# Fitting a nanobody to a DUF4160 protein

How does a binder grip a surface where oily side chains lie among charged ones? The site on this target, a DUF4160 domain-containing protein from Spirochaetales, poses that problem. Its hydrophobic groups offer surface to cover, but its polar groups are costly to strip of water unless they receive new partners.

Target sequence: MPQIFSIGGYVIYFWSDEGEPKEPVHVHVAQGKPQKNGTKIWITKSMHCIVAHNKSKIPMHILNDIMSVIEIRAPYICSEWQKHFEGISFYC

Starting nanobody: EVQLQASGGGLVQAGGSLRLSCAASGRTSSILMMAWFRQAPGKEREFVTAIFVRTGLASYTDSVKGRFTISRDNAKNTVYLEMNSLKPEDTAVYYCATIYYGEAGGKTIEDAFQYWGQGTQVTVSS

Every structure and every effect on binding described here comes from computation, with nothing measured. Residues are numbered sequentially along each chain, not by an antibody scheme.

The site is largely helical, running from target His61 to Tyr76, with Ile7, Gly8 and Tyr10 alongside. The nanobody's CDR2 loop faces those three and the region around target Asp65, CDR1 touches target Ile7 and Ser68, and CDR3 reaches from Ser68 to Tyr76. Each variant carries one or more swaps in the nanobody and is compared with the incumbent, the best design so far.

## 1. R54L

Swapping Arg54 for leucine is predicted to be severely damaging. In the starting design this CDR2 arginine forms a salt bridge with target Asp65, whereas the variant finds no reliable binding arrangement. Leucine offers a carboxylate neither charge nor hydrogen bonds, which may contribute. The starting design remains the incumbent.

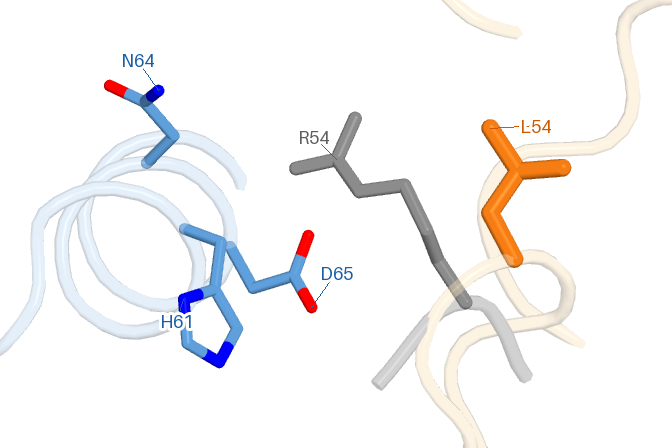
R54L near target His61, Asn64 and Asp65, with the old side chain gray, the new one orange and target residues blue. Dashes in these pictures mark polar contacts in a single prediction; a bond that most other predictions lack is treated as absent in the text.

## 2. Y101G

With Y101G, the modelled interaction gets weaker. Tyr101 in CDR3 rests against target Ser68, and without it the placement of the nanobody becomes uncertain. Glycine removes the ring and loosens the backbone, and either could unsettle the loop. Tyr101 stays.

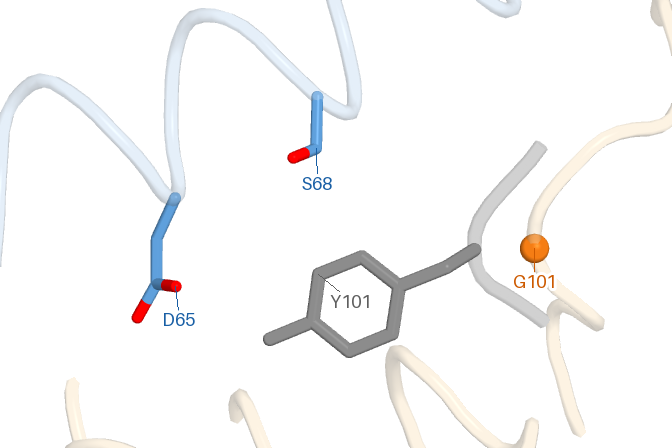
Y101G beside target Asp65 and Ser68.

## 3. T55S

T55S is strongly favored by the calculation. Thr55 in CDR2 lies against target His61 and hydrogen-bonds to Asp65. Serine keeps both contacts and also engages Asp65 through its backbone, while nanobody Ser59 gains a hydrogen bond to the backbone of target Gly8.

Serine is threonine minus a methyl group, so the loop can probably settle more snugly while keeping its hydroxyl. Notice that the Arg54 salt bridge disappears: that pairing is evidently dispensable here, and may not be the whole explanation for R54L. This variant becomes the incumbent.

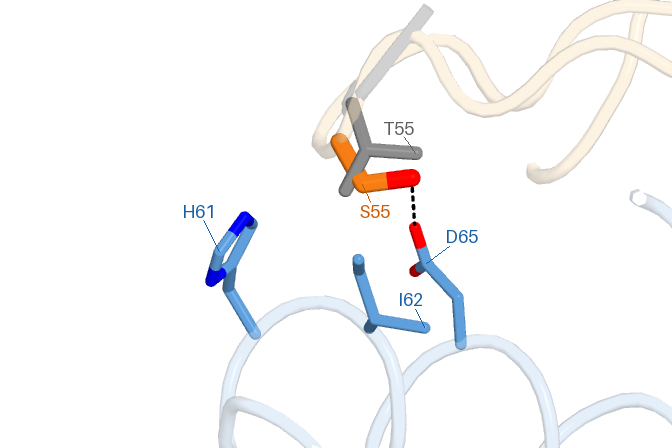
T55S with target His61, Ile62 and Asp65.

## 4. S55T, E103R, I109L

Together, S55T, E103R and I109L are disfavored. Restoring threonine removes the backbone hydrogen bond from position 55 to target Asp65, and Ser59 loses its bond to target Gly8. In CDR3, Leu109 keeps isoleucine's contact with target Arg73 but misses Val69, while Arg103 only grazes target Ile72, as glutamate did.

New contacts, including a backbone bond between nanobody Ala58 and target Gly8, do not compensate. Given the previous variant, threonine is a likely contributor, and Ser55 is retained.

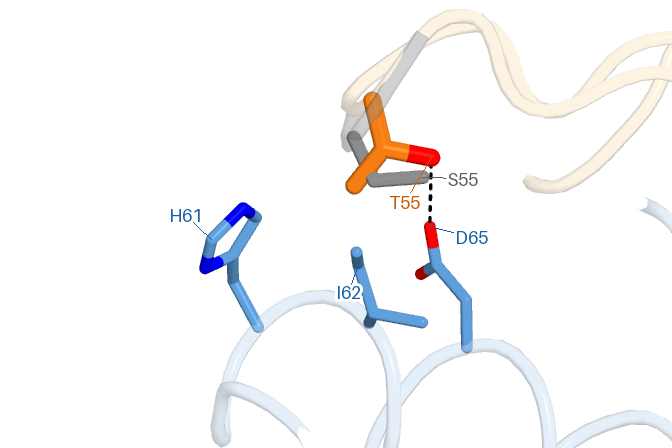
S55T against target His61, Ile62 and Asp65.

## 5. F52L, R54P, Y100M, T108I

The combination of F52L, R54P, Y100M and T108I is predicted to be highly damaging. Leu52 touches the same target residues as phenylalanine, Ile7, Asp65 and Val69, and Pro54 now leans on Asp65. Positions 100 and 108 remain peripheral.

Contacts shift elsewhere: some appear, but Met33 leaves target Ile7, Ser55 leaves His61, and Ser59 loses its bond to Gly8. A smaller side chain at 52 or a rigid proline could reshape CDR2, though no swap can be singled out. None is kept.

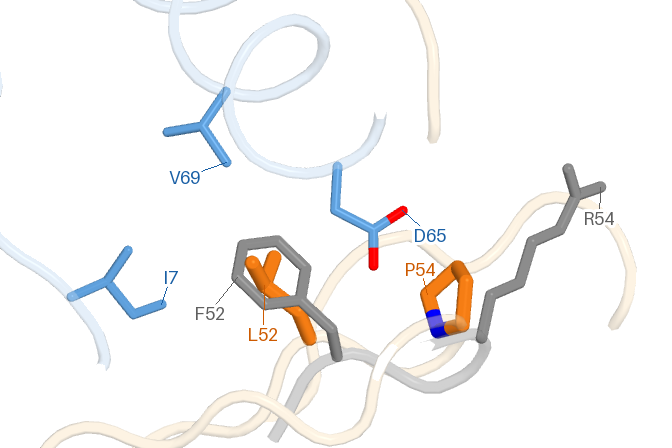
F52L and R54P near target Ile7, Asp65 and Val69.

## 6. L32Y, F52E, G105V, T108Y

When L32Y, F52E, G105V and T108Y are introduced, the modelled interaction gets much weaker. No dependable complex emerges, so only the old contacts can guide us. Phe52 covered target Ile7 and Val69 beside Asp65, an uninviting place for another negative charge. Leu32 touched target Ser68, and Gly105 bonded backbone to backbone with Ile72; larger residues might crowd either spot. The incumbent stands.

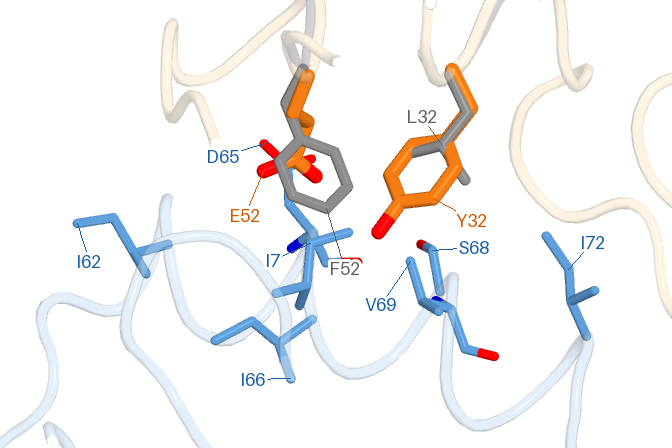
L32Y and F52E, overlaid on the incumbent's pose, among target Ile7, Asp65, Ser68 and Val69.

## 7. Q114G

Q114G is predicted to be tolerated, with essentially no change. Neither glutamine nor glycine at this CDR3 position keeps steady contact with the target, which probably explains the indifference. Nanobody Ile109 picks up contact with target Ile72, to no evident benefit, and the swap is not carried forward.

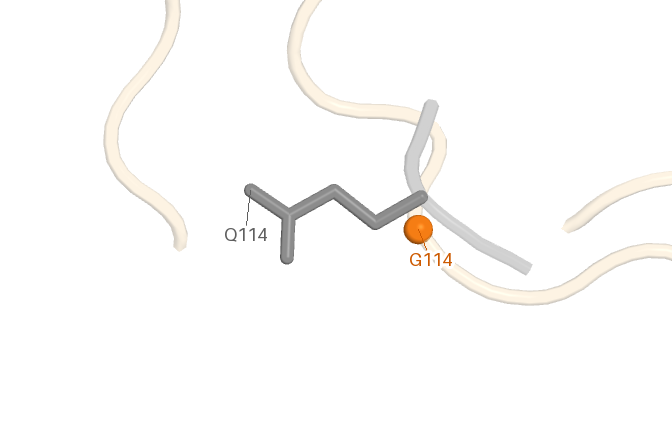
Q114G, with no target residue near enough to be drawn.

## 8. L32P

L32P is heavily disfavored by the calculation. Leu32 in CDR1 sits against target Ser68, but the proline variant has no trustworthy placement. Proline shortens the side chain's reach, restricts the backbone and lacks an amide hydrogen, so the harm could involve loop shape as well as packing. Leu32 stays.

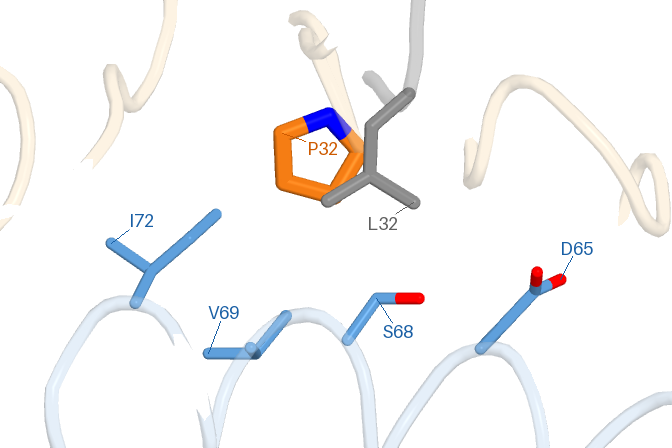
L32P near target Asp65, Ser68, Val69 and Ile72.

## 9. L32S, G105N, G106Y

Making L32S, G105N and G106Y at once greatly weakens the modelled interaction, and the binding geometry is left unresolved. Serine gives up the hydrocarbon that Leu32 laid on target Ser68. The CDR3 glycines ran close to target Ile72, Arg73 and Tyr76, where asparagine and tyrosine may not fit. The causes cannot be separated, and the incumbent is unchanged.

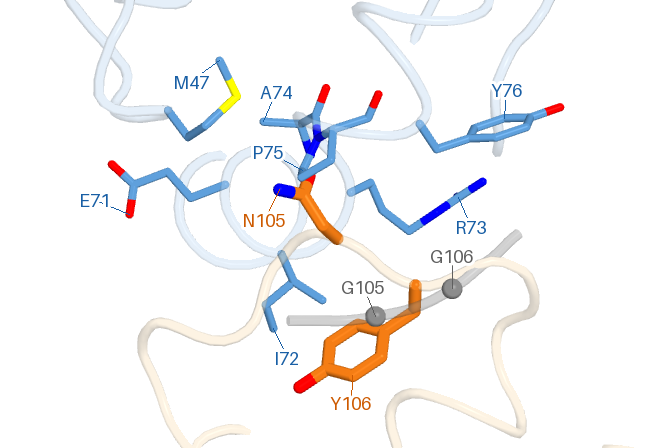
G105N and G106Y, overlaid on the incumbent's pose, near target Ile72, Arg73 and Tyr76.

## 10. I99E

For I99E, the prediction is severe damage. Ile99 in CDR3 only brushed target Ile72, whereas glutamate presses against it and forms a salt bridge with Arg73. That sounds attractive, but nanobody Lys107 loses its backbone hydrogen bond to Arg73, and Ser55 leaves target His61.

Perhaps the salt bridge fails to repay the cost of dehydrating a carboxylate beside a hydrophobic residue and disturbing existing contacts. The swap is dropped.

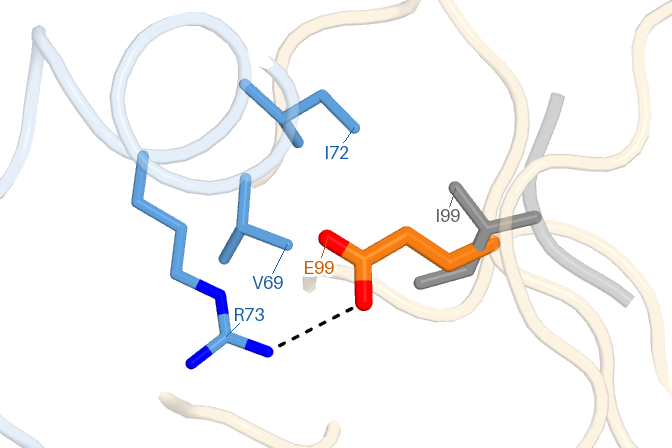
I99E with target Val69, Ile72 and Arg73.

## 11. S55I, L57V, E103D, K107L

The calculation strongly disfavors S55I, L57V, E103D and K107L as a set, and yields no credible docked arrangement. Isoleucine lacks the hydroxyl that Ser55 offered target Asp65, and it branches near the backbone as threonine does. Valine has less reach than Leu57, which covered target Gly8 and Tyr10. Both are plausible liabilities, though the CDR3 swaps near target Ile72 and Arg73 could also matter. All are discarded.

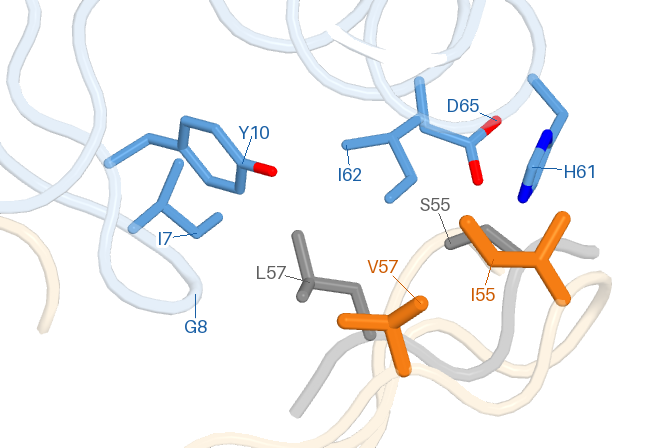
S55I and L57V near target Gly8, Tyr10, His61 and Asp65.

## 12. I99Y

With tyrosine in place of Ile99, the modelled interaction gets far weaker. The ring makes fuller contact with target Ile72, but the backbone hydrogen bond between nanobody Gly105 and that same residue is lost. A bulky, rigid side chain may be nudging CDR3 out of position. The incumbent holds.

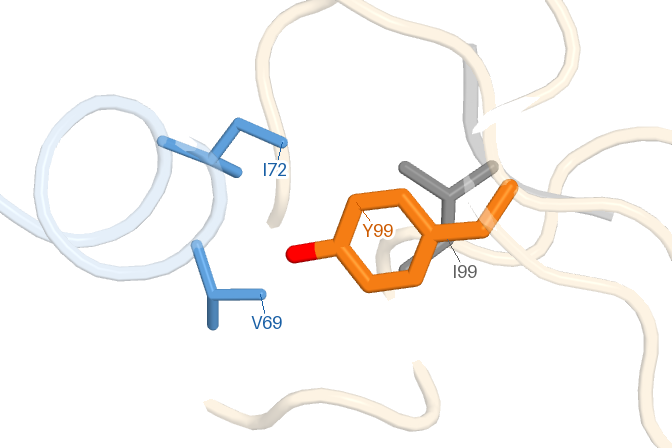
I99Y beside target Val69 and Ile72.

## 13. F52Y, R54V, L57F, Y101Q

F52Y, R54V, L57F and Y101Q are jointly predicted to be very damaging. The complex is too uncertain for new contacts to be read. Tyrosine adds a hydroxyl to the ring that covered target Ile7 and Val69, phenylalanine adds bulk by Gly8 and Tyr10, and glutamine removes the ring from Ser68. Any of these, or valine near target Asp65, might be responsible. None is adopted.

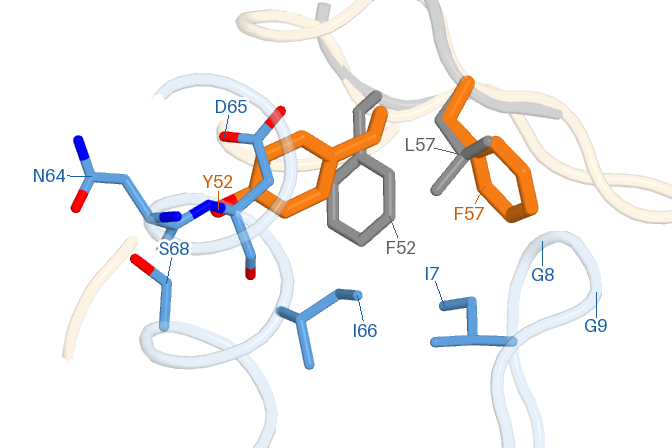
F52Y and L57F, overlaid on the incumbent's pose, near target Ile7, Gly8, Asp65 and Ser68.

## 14. A58P, Y100L, E103V, T108N

A58P, Y100L, E103V and T108N are jointly predicted to be advantageous. The clearest change is in CDR3, where Val103 nestles against target Ile72, which glutamate only skimmed. Pro58, Leu100 and Asn108 stay at the margins of target Gly8, Ile72 and Arg73, respectively.

Replacing a charge with a small hydrocarbon suits an isoleucine neighbor, and proline might steady CDR2, but neither idea is tested alone. All four swaps enter the new incumbent.

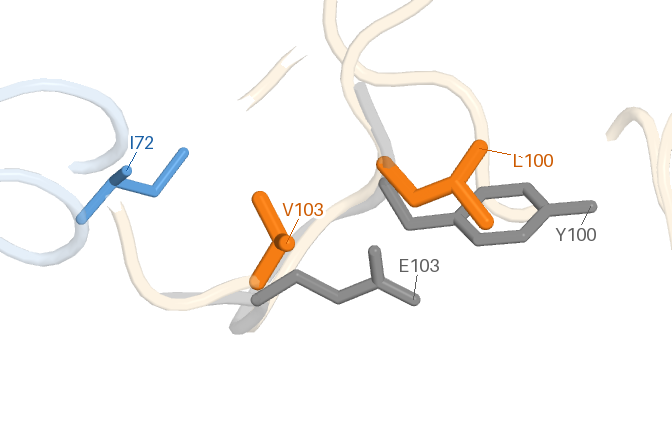
E103V and Y100L around target Ile72.

## 15. L32V, Y101Q, G106L

Under L32V, Y101Q and G106L, the modelled interaction weakens sharply. Target Ser68 is left largely uncovered: Val32 scarcely reaches it, and Gln101 makes no lasting target contact. Leu106 gains a backbone hydrogen bond with target Ile72, without rescuing the variant. The single swaps at 32 and 101 also support the idea that these positions matter. The incumbent remains.

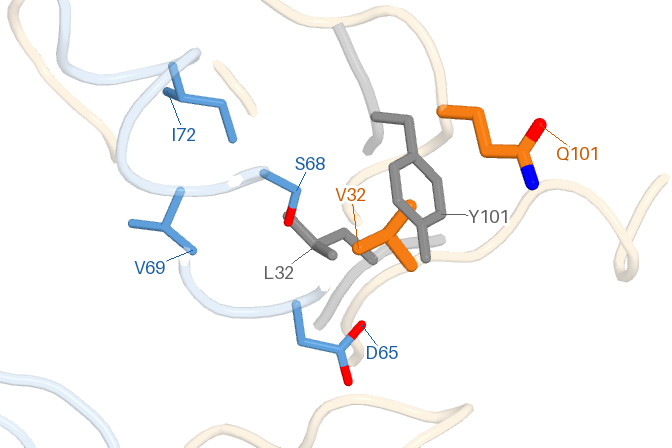
L32V and Y101Q near target Asp65, Ser68, Val69 and Ile72.

## 16. L100Y, V103L, A104I, G106L

The CDR3 swaps L100Y, V103L, A104I and G106L are strongly disfavored. Although larger than valine, Leu103 makes poorer contact with target Ile72. Tyr100 drifts out of steady contact, Ile104 stays marginal, and Leu106 again bonds to the Ile72 backbone. The loop may be unable to accommodate so much bulk, though the contacts hardly explain the size of the loss. Nothing is carried forward.

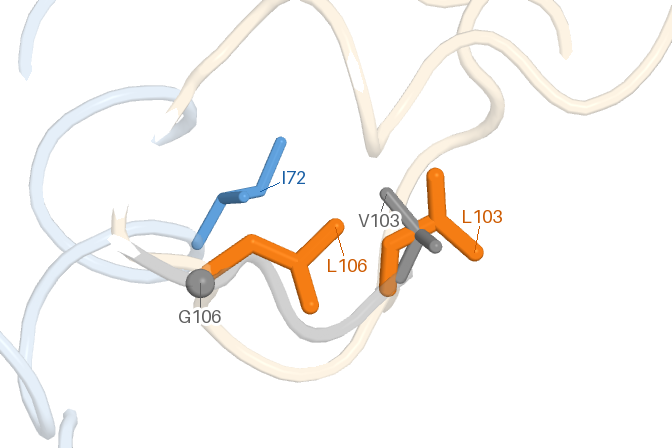
G106L and V103L beside target Ile72.

## 17. S55Q, L57V, Y101H, N108F

Combining S55Q, L57V, Y101H and N108F is predicted to do major damage, with no well-defined complex. Ser55 fitted against target His61 and Ile62 while bonding to Asp65. Glutamine can hydrogen-bond too, but may be too long for that space. Smaller residues facing target Tyr10 and Ser68, or a new ring near Arg73, could add to the trouble. The incumbent is kept.

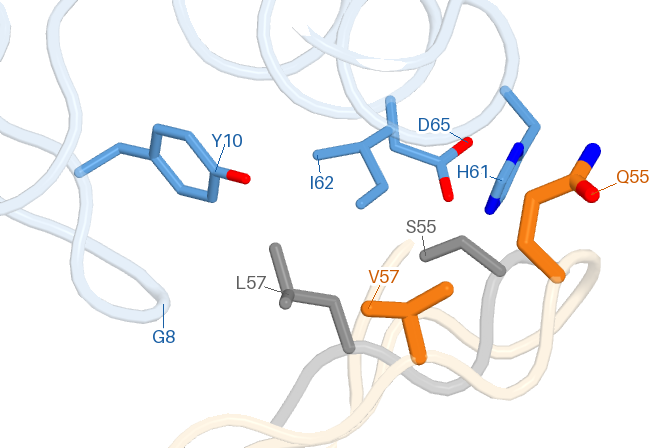
S55Q and L57V near target Gly8, Tyr10, His61, Ile62 and Asp65.

## 18. I99M, A104R, G105A

With I99M, A104R and G105A, the modelled interaction gets stronger. Met99 settles onto target Ile72, and Arg104 reaches Pro75, where alanine had only brushed Ile72. Ala105 preserves the backbone bond with Ile72, and nanobody Gly106 gains a backbone hydrogen bond to target Arg73.

Unlike glutamate or tyrosine, methionine is both uncharged and flexible, so it may fill the space without displacing the loop. Credit belongs to the group, however, and all three swaps join the incumbent.

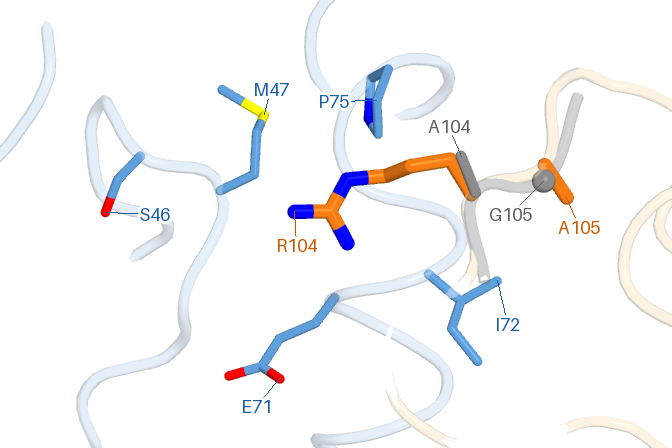
A104R and G105A near target Met47, Glu71, Ile72 and Pro75.

## 19. M33F, R54Y, S55M, Y101L

M33F, R54Y, S55M and Y101L are heavily disfavored as a group. The nanobody again lacks a convincing placement. Methionine removes the Ser55 hydroxyl from target Asp65, leucine replaces the ring at Ser68, and new aromatic groups might crowd Ile7 and Asp65. Their separate effects are unknown, and the incumbent stays.

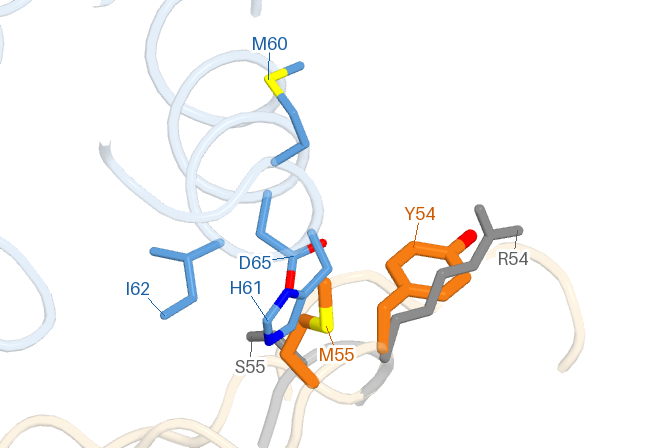
S55M and R54Y, overlaid on the incumbent's pose, near target Met60, His61, Ile62 and Asp65.

## What the target asks of a binder

The best design overall is variant 18, carrying T55S, A58P, I99M, Y100L, E103V, A104R, G105A and T108N. Its modelled interface is well defined, and its predicted interaction is much stronger than that of the starting nanobody.

Final nanobody: EVQLQASGGGLVQAGGSLRLSCAASGRTSSILMMAWFRQAPGKEREFVTAIFVRSGLPSYTDSVKGRFTISRDNAKNTVYLEMNSLKPEDTAVYYCATMLYGVRAGKNIEDAFQYWGQGTQVTVSS

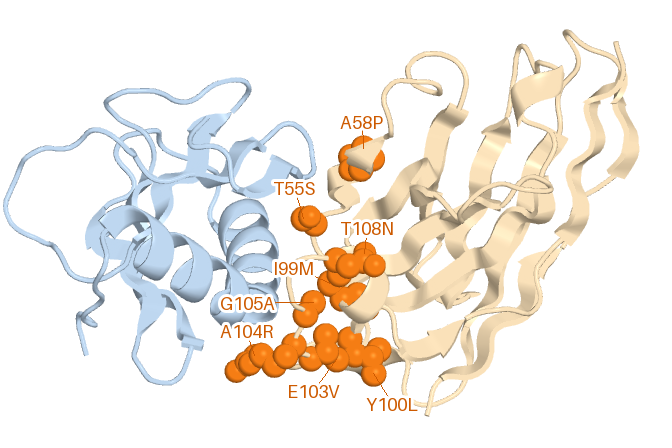
The final complex, with the target pale blue, the nanobody pale orange and side chains that differ from the start as orange spheres.

The predictions favor a small hydroxyl-bearing residue at nanobody position 55, where serine engages target Asp65 through both side chain and backbone. This is the only gain traced to a single swap. Nearby, the favored designs keep Met33, Phe52 and Leu57 over the patch formed by target Ile7, Gly8, Tyr10 and Val69, with Ser59 bonded to Gly8. They also keep Leu32 and Tyr101 against target Ser68, and retain Arg54 even without its salt bridge.

In CDR3, the predictions favor moderate hydrophobic side chains, Met99 and Val103, against target Ile72, along with Arg104 against Pro75, although these arrived in groups. Small residues at 105 and 106, together with Lys107, supply backbone hydrogen bonds to target Ile72 and Arg73. Lys107 also lies against target Tyr76, and Ile109 against Arg73.

The calculations argue against proline at 32, leucine at 54, glycine at 101, and glutamate or tyrosine at 99. Less directly, they caution against bulk at 55, 105 and 106. Above all, they disfavor gaining a new contact at the expense of the backbone hydrogen bonds that appear to seat the loops.